# Nanobody substitutions against a Shewanella nuclear transport factor 2 family protein

Target, a nuclear transport factor 2 family protein from Shewanella: MVALPRVIQQYFKAVNQRDMSLFNTCMAADIQVQDEGETHQGIANVQAWQQASIARYQHRCHGISWRQQQTLWYVDTVVTGEFSASPLTLTIVFTLAQQLITQMEFR

Starting nanobody (VHH): QVQLQESGGGLVQAGGSLRLSCAASGGTSSILIMGWFRQAPGKEREFVAASLWNDDYTYYADSVRGRFTISRDNAKNTVYLEMNSLKPEDTAVYYCAALARVRTPSGDYKLKYFWGQGTQVTVSS

Co-folded model of the target and the binder:
């Protein structure tokens, strides 16, 4: 299994440590997040989404298996938190450019 | 391909302790998570505890947090559940579960759960 890119490792660390400064360093300025049927565009909206998600779910995330297809990284992730479906396994699809995350889709 | 065998169930009085074991065989290099679910009579199967296979992360259902401890021995392909301060509400068939990566005919992969046959735990008052 290929090594997971450092920026994705730092993203998981930032989520789990509630570290918004580290979170921001992982993101391209034009970051787009697709989660729960909604799209969040741009760093300010994505920061708000992440903070609201943490407040709502108190979640932690752990990548358990991954594969790469061109610039896309498919990361199977266990999510635990304060929600009825926990523990949940889902796939996060990261698009990377210049060692930054430009898109995340929660599938 | 992954096969799971539980052991360690039995009858115990409330407040007592039991230790469950689950040994995995067949395709064990593909295991990502091992853990435990349980099913009481007339209820749906519910999550109890799990351990990531390649990470020190463990997680628990709220109803057992602080009383149950999951641990693993990767060399033996085995996961353990130490159950302390047992309550009558813990009475159930306990199933070992493994989440593993399996290959599809196209060469991609998917995640699949594999289950043991279950071991009965009965906690008397």
């Amino acid at each position: 299994m290929v090594a997971l890119p450092r920026v994705i490792q730092q993203y998981f660390k930032a989520v789990n440590q509630r570290d918004m400064s580290l979170f921001n360093t992982c993101m391209a300025a034009d970051i787009q997040v697709q989660d729960e049927g909604e799209t969040h565009q741009g760093i300010a909206n994505v920061q708000a989404w992440q903070q609201a998600s943490i407040a709502r779910y108190q979640h932690r995330c752990h990548g358990i298996s991954w594969r790469q297809q061109q610039t896309l990284w498919y990361v199977d992730t266990v999510v635990t938190g304060e929600f009825s479906a926990s523990p949940l396994t889902l796939t996060i699809v990261f698009t990377l450019a210049q060692q930054l995350i430009t898109q995340m889709e929660f599938r | 391909q992954v096969q799971l065998q539980e052991s360690g169930g039995g009858l115990v009085q409330a407040g007592g302790s039991l230790r469950l074991s689950c040994a995995a065989s067949g395709g064990t290099s593909s295991i990502l998570i091992m853990g435990w679910f349980r099913q009481a009579p007339g209820k749906e199967r519910e999550f109890v505890a799990a351990s990531l296979w390649n990470d020190d992360y463990t997680y628990y259902a709220d109803s057992v947090r602080g009383r149950f401890t999951i641990s693993r021995d990767n060399a033996k392909n085995t996961v353990y559940l130490e159950m302390n301060s047992l309550k009558p509400e813990d009475t159930a068939v306990y199933y070992c579960a493994a989440l593993a990566r399996v290959r599809t005919p196209s060469g991609d992969y998917k995640l699949k759960y594999f289950w043991g046959q279950g071991t009965q735990v009965t906690v008397s008052s």

The site lay mostly on the target's strands, which supplied Arg60, His62, Gly63, Ile64, Ser65, Trp66, Arg67, Tyr74, Asp76, Val78, Thr80 and Thr89. Its loops added Met1, Gly81, Ser86 and Pro87. Numbering runs sequentially along each chain and follows no antibody scheme.

Nothing here was measured at the bench: structures and binding outcomes alike are predictions. Each candidate was made from the best design so far, initially the starting nanobody, which could not be placed reliably on the target.

## CDR1 and CDR3

The first candidate changed Leu32 to Met in CDR1, with no dependable contacts to assign to the leucine. It ranked lower, and the starting design was kept. The methionine version had no reliable placement either, so contacts could not explain the difference.

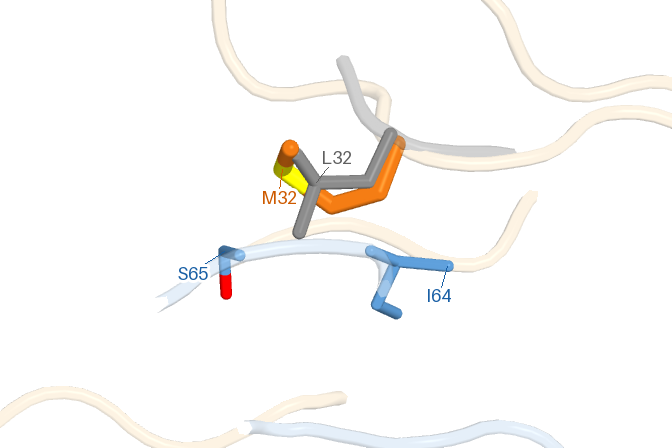
Leu32 to Met, with the old side chain in gray, the new one in orange and target residues Ile64 and Ser65 in blue. Only one of the repeated predictions is pictured each time, with dashes for its possible hydrogen bonds; the text counts only contacts that most of the models share.

Two CDR3 substitutions came together next, Thr104 to Ile and Asp108 to Thr, again with no established contacts for the old residues. Computed binding went up, and this became the best design so far. The nanobody now had a defined position, in which its Thr108 grazed target Arg67 and its Ile104 made no lasting contact. Such sparse contacts explained little, and neither substitution could be credited alone.

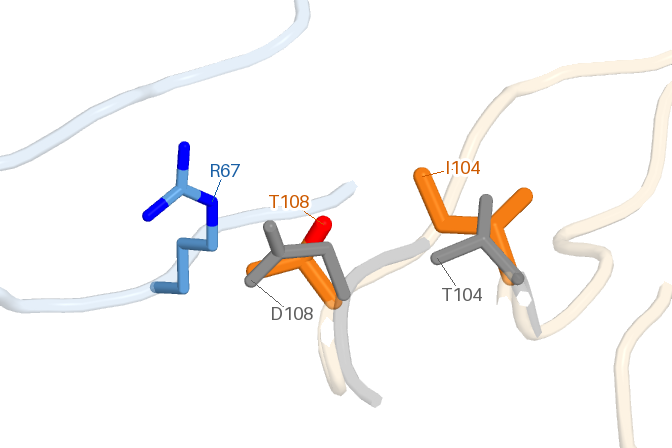
Thr104 to Ile and Asp108 to Thr, shown with target Arg67.

On that background, Leu111 to Ile altered a CDR3 residue that rested against target Asp76. The modelled interface deteriorated sharply, and leucine stayed. The candidate had no convincing placement. Since the two side chains are equal in size and similarly hydrophobic, shape probably mattered: isoleucine branches closer to the backbone and may not fit the same space.

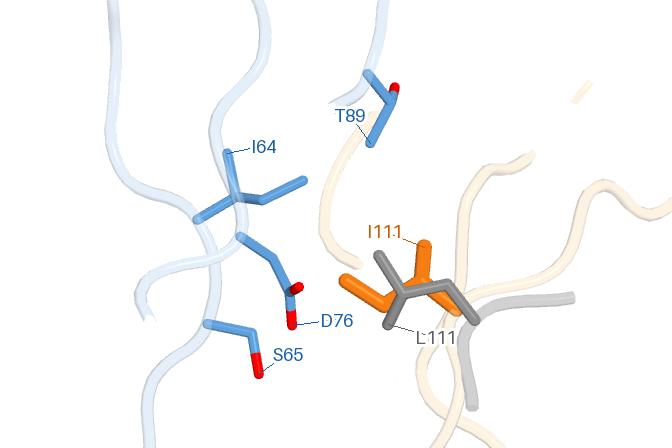
Leu111 to Ile beside target Ile64, Ser65, Asp76 and Thr89.

## The target strand from His62 to Ser65

Leu52 to Thr in CDR2 was paired with Arg101 to Ser in CDR3. The leucine had lain against target His62, and the arginine had formed a hydrogen bond to target Ser65. This candidate ranked far lower and was dropped. No dependable arrangement remained, perhaps because the shorter side chains could not reach those partners, although their effects were not separated.

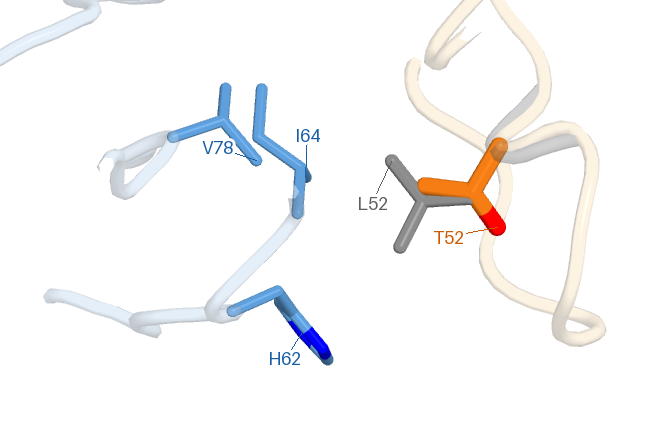
Leu52 to Thr with target His62, Ile64 and Val78.

Asp55 to Ile replaced a CDR2 residue that only brushed target His62. Computed binding rose greatly, and the substitution was carried forward with Ile104 and Thr108. Ile55 sat against His62, and other CDR2 residues gained contacts too: Tyr57 met target Thr80, while Tyr59 formed hydrogen bonds to the target's Gly81 backbone and Ser86. A nonpolar side chain can cover a histidine ring without the cost of stripping water from a carboxylate, which may have let the whole loop settle more closely.

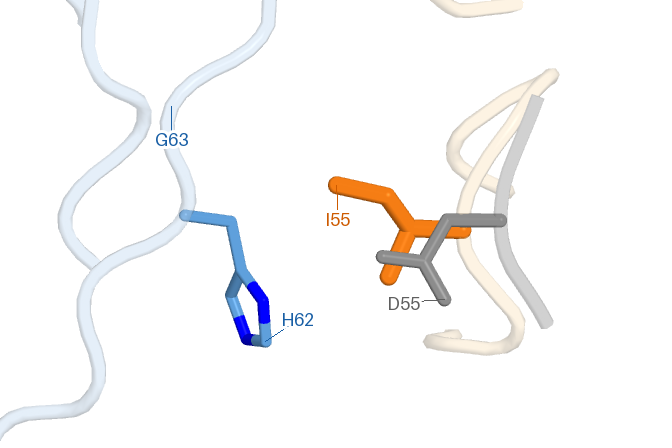
Asp55 to Ile next to target His62 and Gly63.

## The CDR2 tyrosines and the Asp76 contact

The next candidate combined Tyr57 to Thr with Leu111 to His. Nanobody Tyr57 had touched target Arg60, His62 and Thr80, with a hydrogen bond to Thr80, while Leu111 had met target Asp76. The pair ranked far below the best design so far and was discarded. No reliable complex emerged. Threonine retains a hydroxyl but lacks tyrosine's reach and broad ring, and histidine is more polar than leucine, so either change could have been responsible.

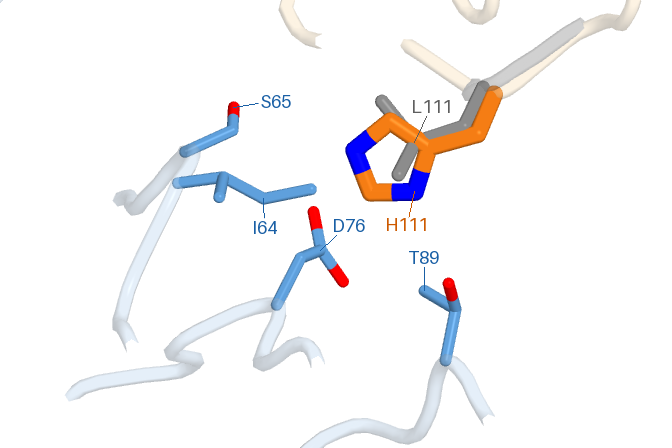
Leu111 to His among target Ile64, Ser65, Asp76 and Thr89.

Tyr59 to Arg was tried alone. This tyrosine had nestled against target Thr80, Ser86 and Pro87 while hydrogen bonding to Ser86 and the Gly81 backbone. Computed binding fell steeply, so tyrosine was retained. The arginine version could not be positioned with confidence. Arginine can donate hydrogen bonds, but its flexible, charged side chain was probably a poor replacement for a rigid ring against proline.

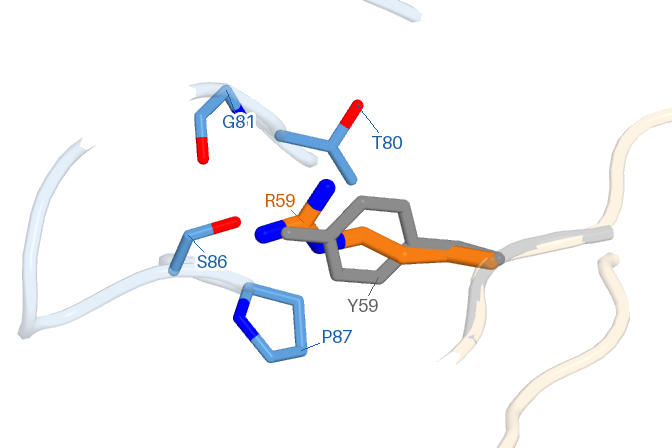
Tyr59 to Arg with target Thr80, Gly81, Ser86 and Pro87.

Tyr57 to Glu and Leu111 to Arg put charges where the tyrosine had met target Arg60, His62 and Thr80 and the leucine had met target Asp76. The modelled interface deteriorated severely, and neither was kept. Each new charge was opposite to one nearby on the target, yet the candidate had no credible placement. Lost packing at one or both positions may have outweighed any electrostatic attraction.

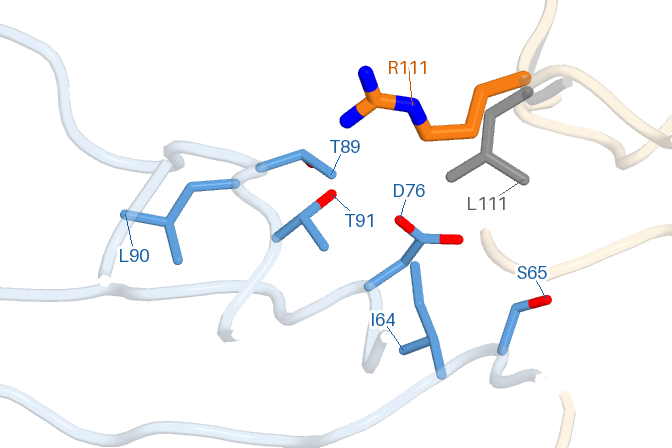
Leu111 to Arg with target Ile64, Ser65, Asp76, Thr89, Leu90 and Thr91.

## The surface around target Ile64 and Ser65

In the best design so far, CDR3 Arg101 made only glancing contact with target Met1 and Ser65. Changing Arg101 to Tyr sent computed binding far down, and arginine stayed. The nanobody no longer had a well-defined position. Those light contacts did not explain so large a loss, though arginine's charge or flexibility may have mattered to the loop.

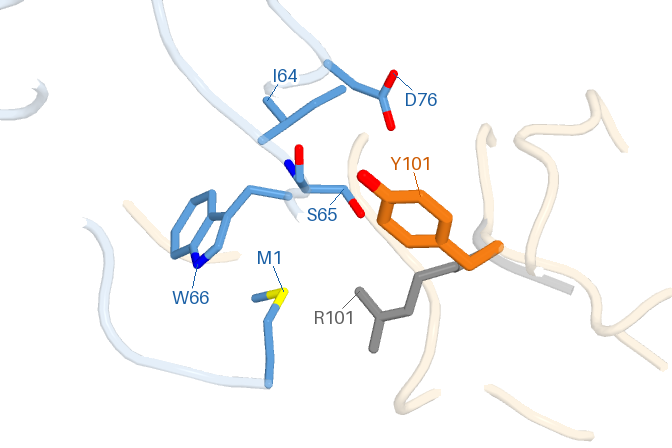
Arg101 to Tyr near target Met1, Ile64, Ser65, Trp66 and Asp76.

Leu32 to Phe came with Leu111 to Pro. The CDR1 leucine had leaned on target Ile64 and Ser65, and the CDR3 leucine on target Asp76. Ranking much lower, the candidate was set aside. It gave no trustworthy contacts to inspect. Phenylalanine might have crowded the target strand, or proline might have distorted the CDR3 backbone, and the pair could not distinguish these possibilities.

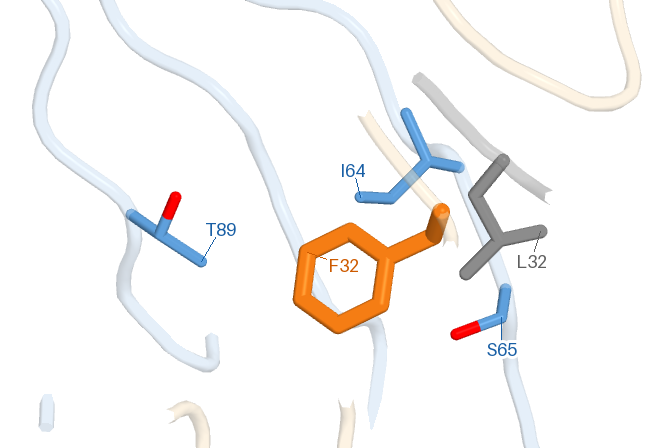
Leu32 to Phe beside target Ile64, Ser65 and Thr89.

Leu99 to Ala shortened a CDR3 side chain that just reached target Ile64 and Thr89. A large drop in computed binding followed, and leucine was retained. The placement became uncertain, which the faint original contacts hardly accounted for. The leucine may have supported the shape of CDR3 from within the nanobody.

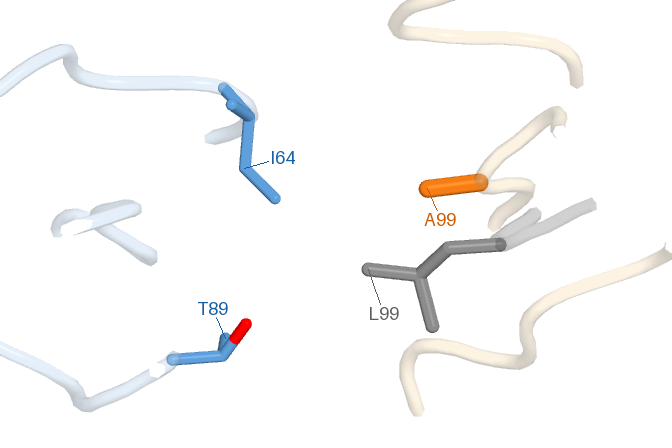
Leu99 to Ala with target Ile64 and Thr89.

## The target's Gly81 to Pro87 region and the base of CDR3

Tyr59 to Trp put a larger aromatic group where the nanobody's tyrosine had engaged target Thr80, Gly81, Ser86 and Pro87. The candidate ranked far lower and was not taken forward. With no dependable complex, aromatic character alone appeared insufficient. Tryptophan is bulkier and lacks the hydroxyl, so it probably could not reproduce both the fit and the hydrogen bonds.

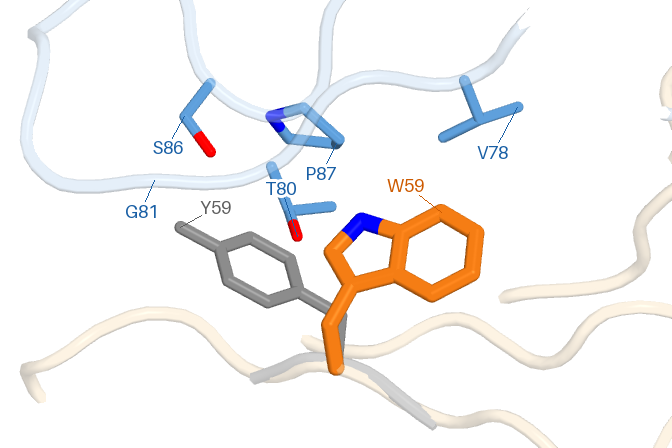
Tyr59 to Trp with target Val78, Thr80, Gly81, Ser86 and Pro87.

Another candidate joined Tyr59 to Asn with Leu99 to Tyr, replacing that same tyrosine and the leucine that skimmed target Ile64 and Thr89. Computed binding went down heavily, leaving the best design so far unchanged. No clear binding arrangement was found. Asparagine may have been too short to reach the target loop, or tyrosine too large for position 99, or both.

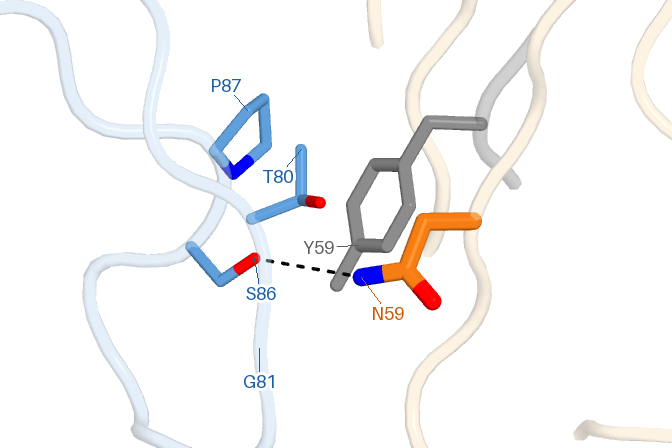
Tyr59 to Asn alongside target Thr80, Gly81, Ser86 and Pro87.

Ala100 to Val enlarged a CDR3 residue that had no persistent contact with the target. The modelled interface improved, and Val100 joined Ile55, Ile104 and Thr108 in the best design so far. Valine made no persistent contact either, so any explanation was indirect. Its branched side chain may have filled space within the nanobody or steadied the loop.

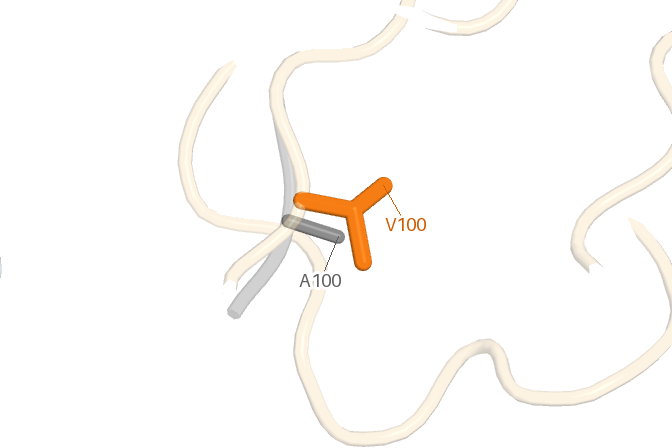
Ala100 to Val, with no target residue near enough to be drawn.

## The contacts with target Thr80 and Asp76

With Val100 in place, Tyr59 to His was tested. The tyrosine still lay against target Thr80, Ser86 and Pro87, with hydrogen bonds to Ser86 and the Gly81 backbone. This candidate ranked lower, and tyrosine stayed. Histidine kept the packing against Thr80 and Pro87 and the hydrogen bond to Ser86, but lost the Ser86 packing and the Gly81 bond. Nanobody Tyr57 also stopped packing against target Thr80. The smaller polar ring seemed able to do only part of tyrosine's job, probably for lack of reach.

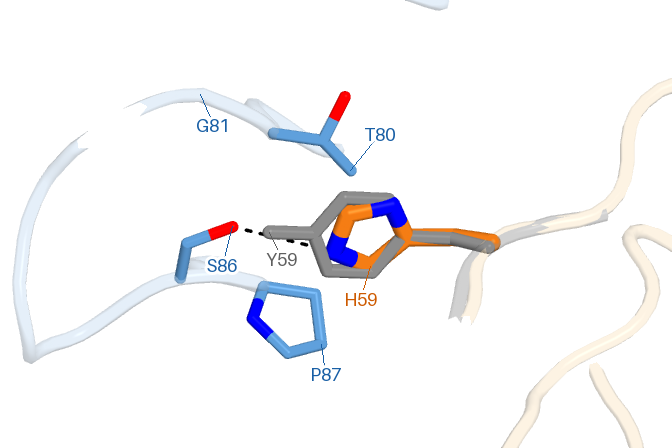
Tyr59 to His with target Thr80, Gly81, Ser86 and Pro87.

Tyr57 to Ile was combined with Leu111 to Asn. The tyrosine had rested on target His62 and Thr80, hydrogen bonding to the latter, and the leucine had rested on target Asp76. The modelled interface deteriorated greatly, and both substitutions were rejected. The candidate could not be reliably placed. Isoleucine's side chain cannot form that hydrogen bond and asparagine offers less nonpolar surface than leucine, but the share of each in the loss was unknown.

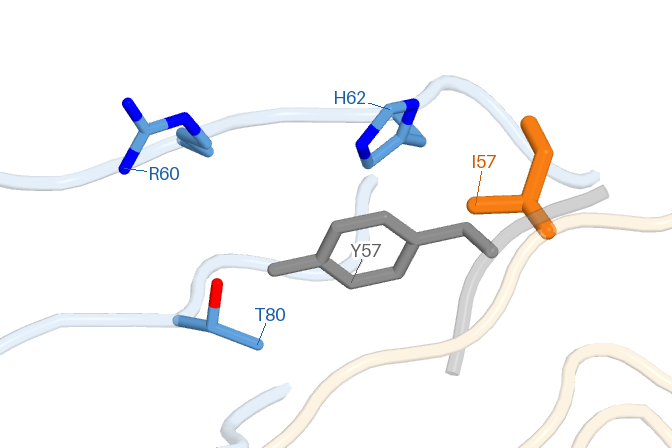
Tyr57 to Ile near target Arg60, His62 and Thr80.

## The whole interface

The best design overall carried Asp55 to Ile, Ala100 to Val, Thr104 to Ile and Asp108 to Thr. It ranked far higher than the start, and its interface was predicted with moderate confidence.

Final sequence: QVQLQESGGGLVQAGGSLRLSCAASGGTSSILIMGWFRQAPGKEREFVAASLWNIDYTYYADSVRGRFTISRDNAKNTVYLEMNSLKPEDTAVYYCAALVRVRIPSGTYKLKYFWGQGTQVTVSS

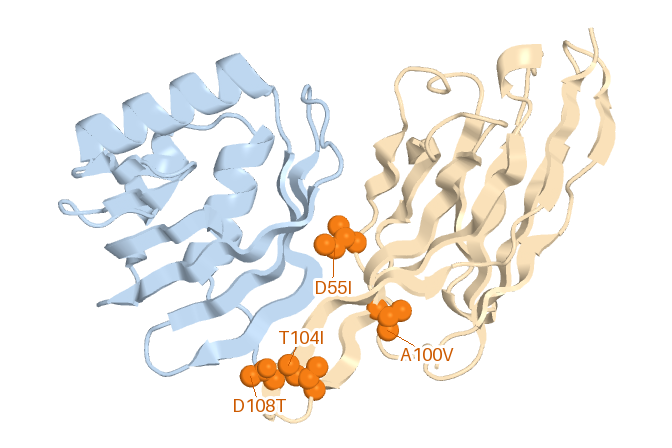
The final complex, with the target in pale blue, the nanobody in pale orange and the side chains that differ from the start as orange spheres.

The predictions favored a CDR2 that covered target His62 with the aliphatic side chains of Leu52 and Ile55 and presented two tyrosines. Tyr57 spanned target His62 and Thr80, while Tyr59 combined packing on target Thr80, Ser86 and Pro87 with hydrogen bonds to Gly81 and Ser86. The evidence was clearest for isoleucine over aspartate at 55 and for tyrosine at 59, since positions 52 and 57 were changed only in pairs.

Elsewhere, the favored nanobody placed Leu32 against target Ile64 and Ser65, Leu111 against target Asp76, and Arg101 in a hydrogen bond with target Ser65. Three untested binder residues also contributed contacts: Ile33 met target Ile64 and Val78, framework Phe47 met target Pro87, and Tyr109 lay against target Arg67 and Asp76, hydrogen bonding to the aspartate. Within CDR3, the predictions preferred Leu99, Val100 and the pair Ile104 and Thr108, despite little or no direct contact.

The predictions argued against replacing nanobody Tyr59 even with another ring, shifting the branch point of Leu111, trimming Leu99 or exchanging Arg101 for tyrosine. They also favored keeping the aromatic and aliphatic packing at positions 57 and 111 over installing a pair of charges to match the target's Arg60 and Asp76.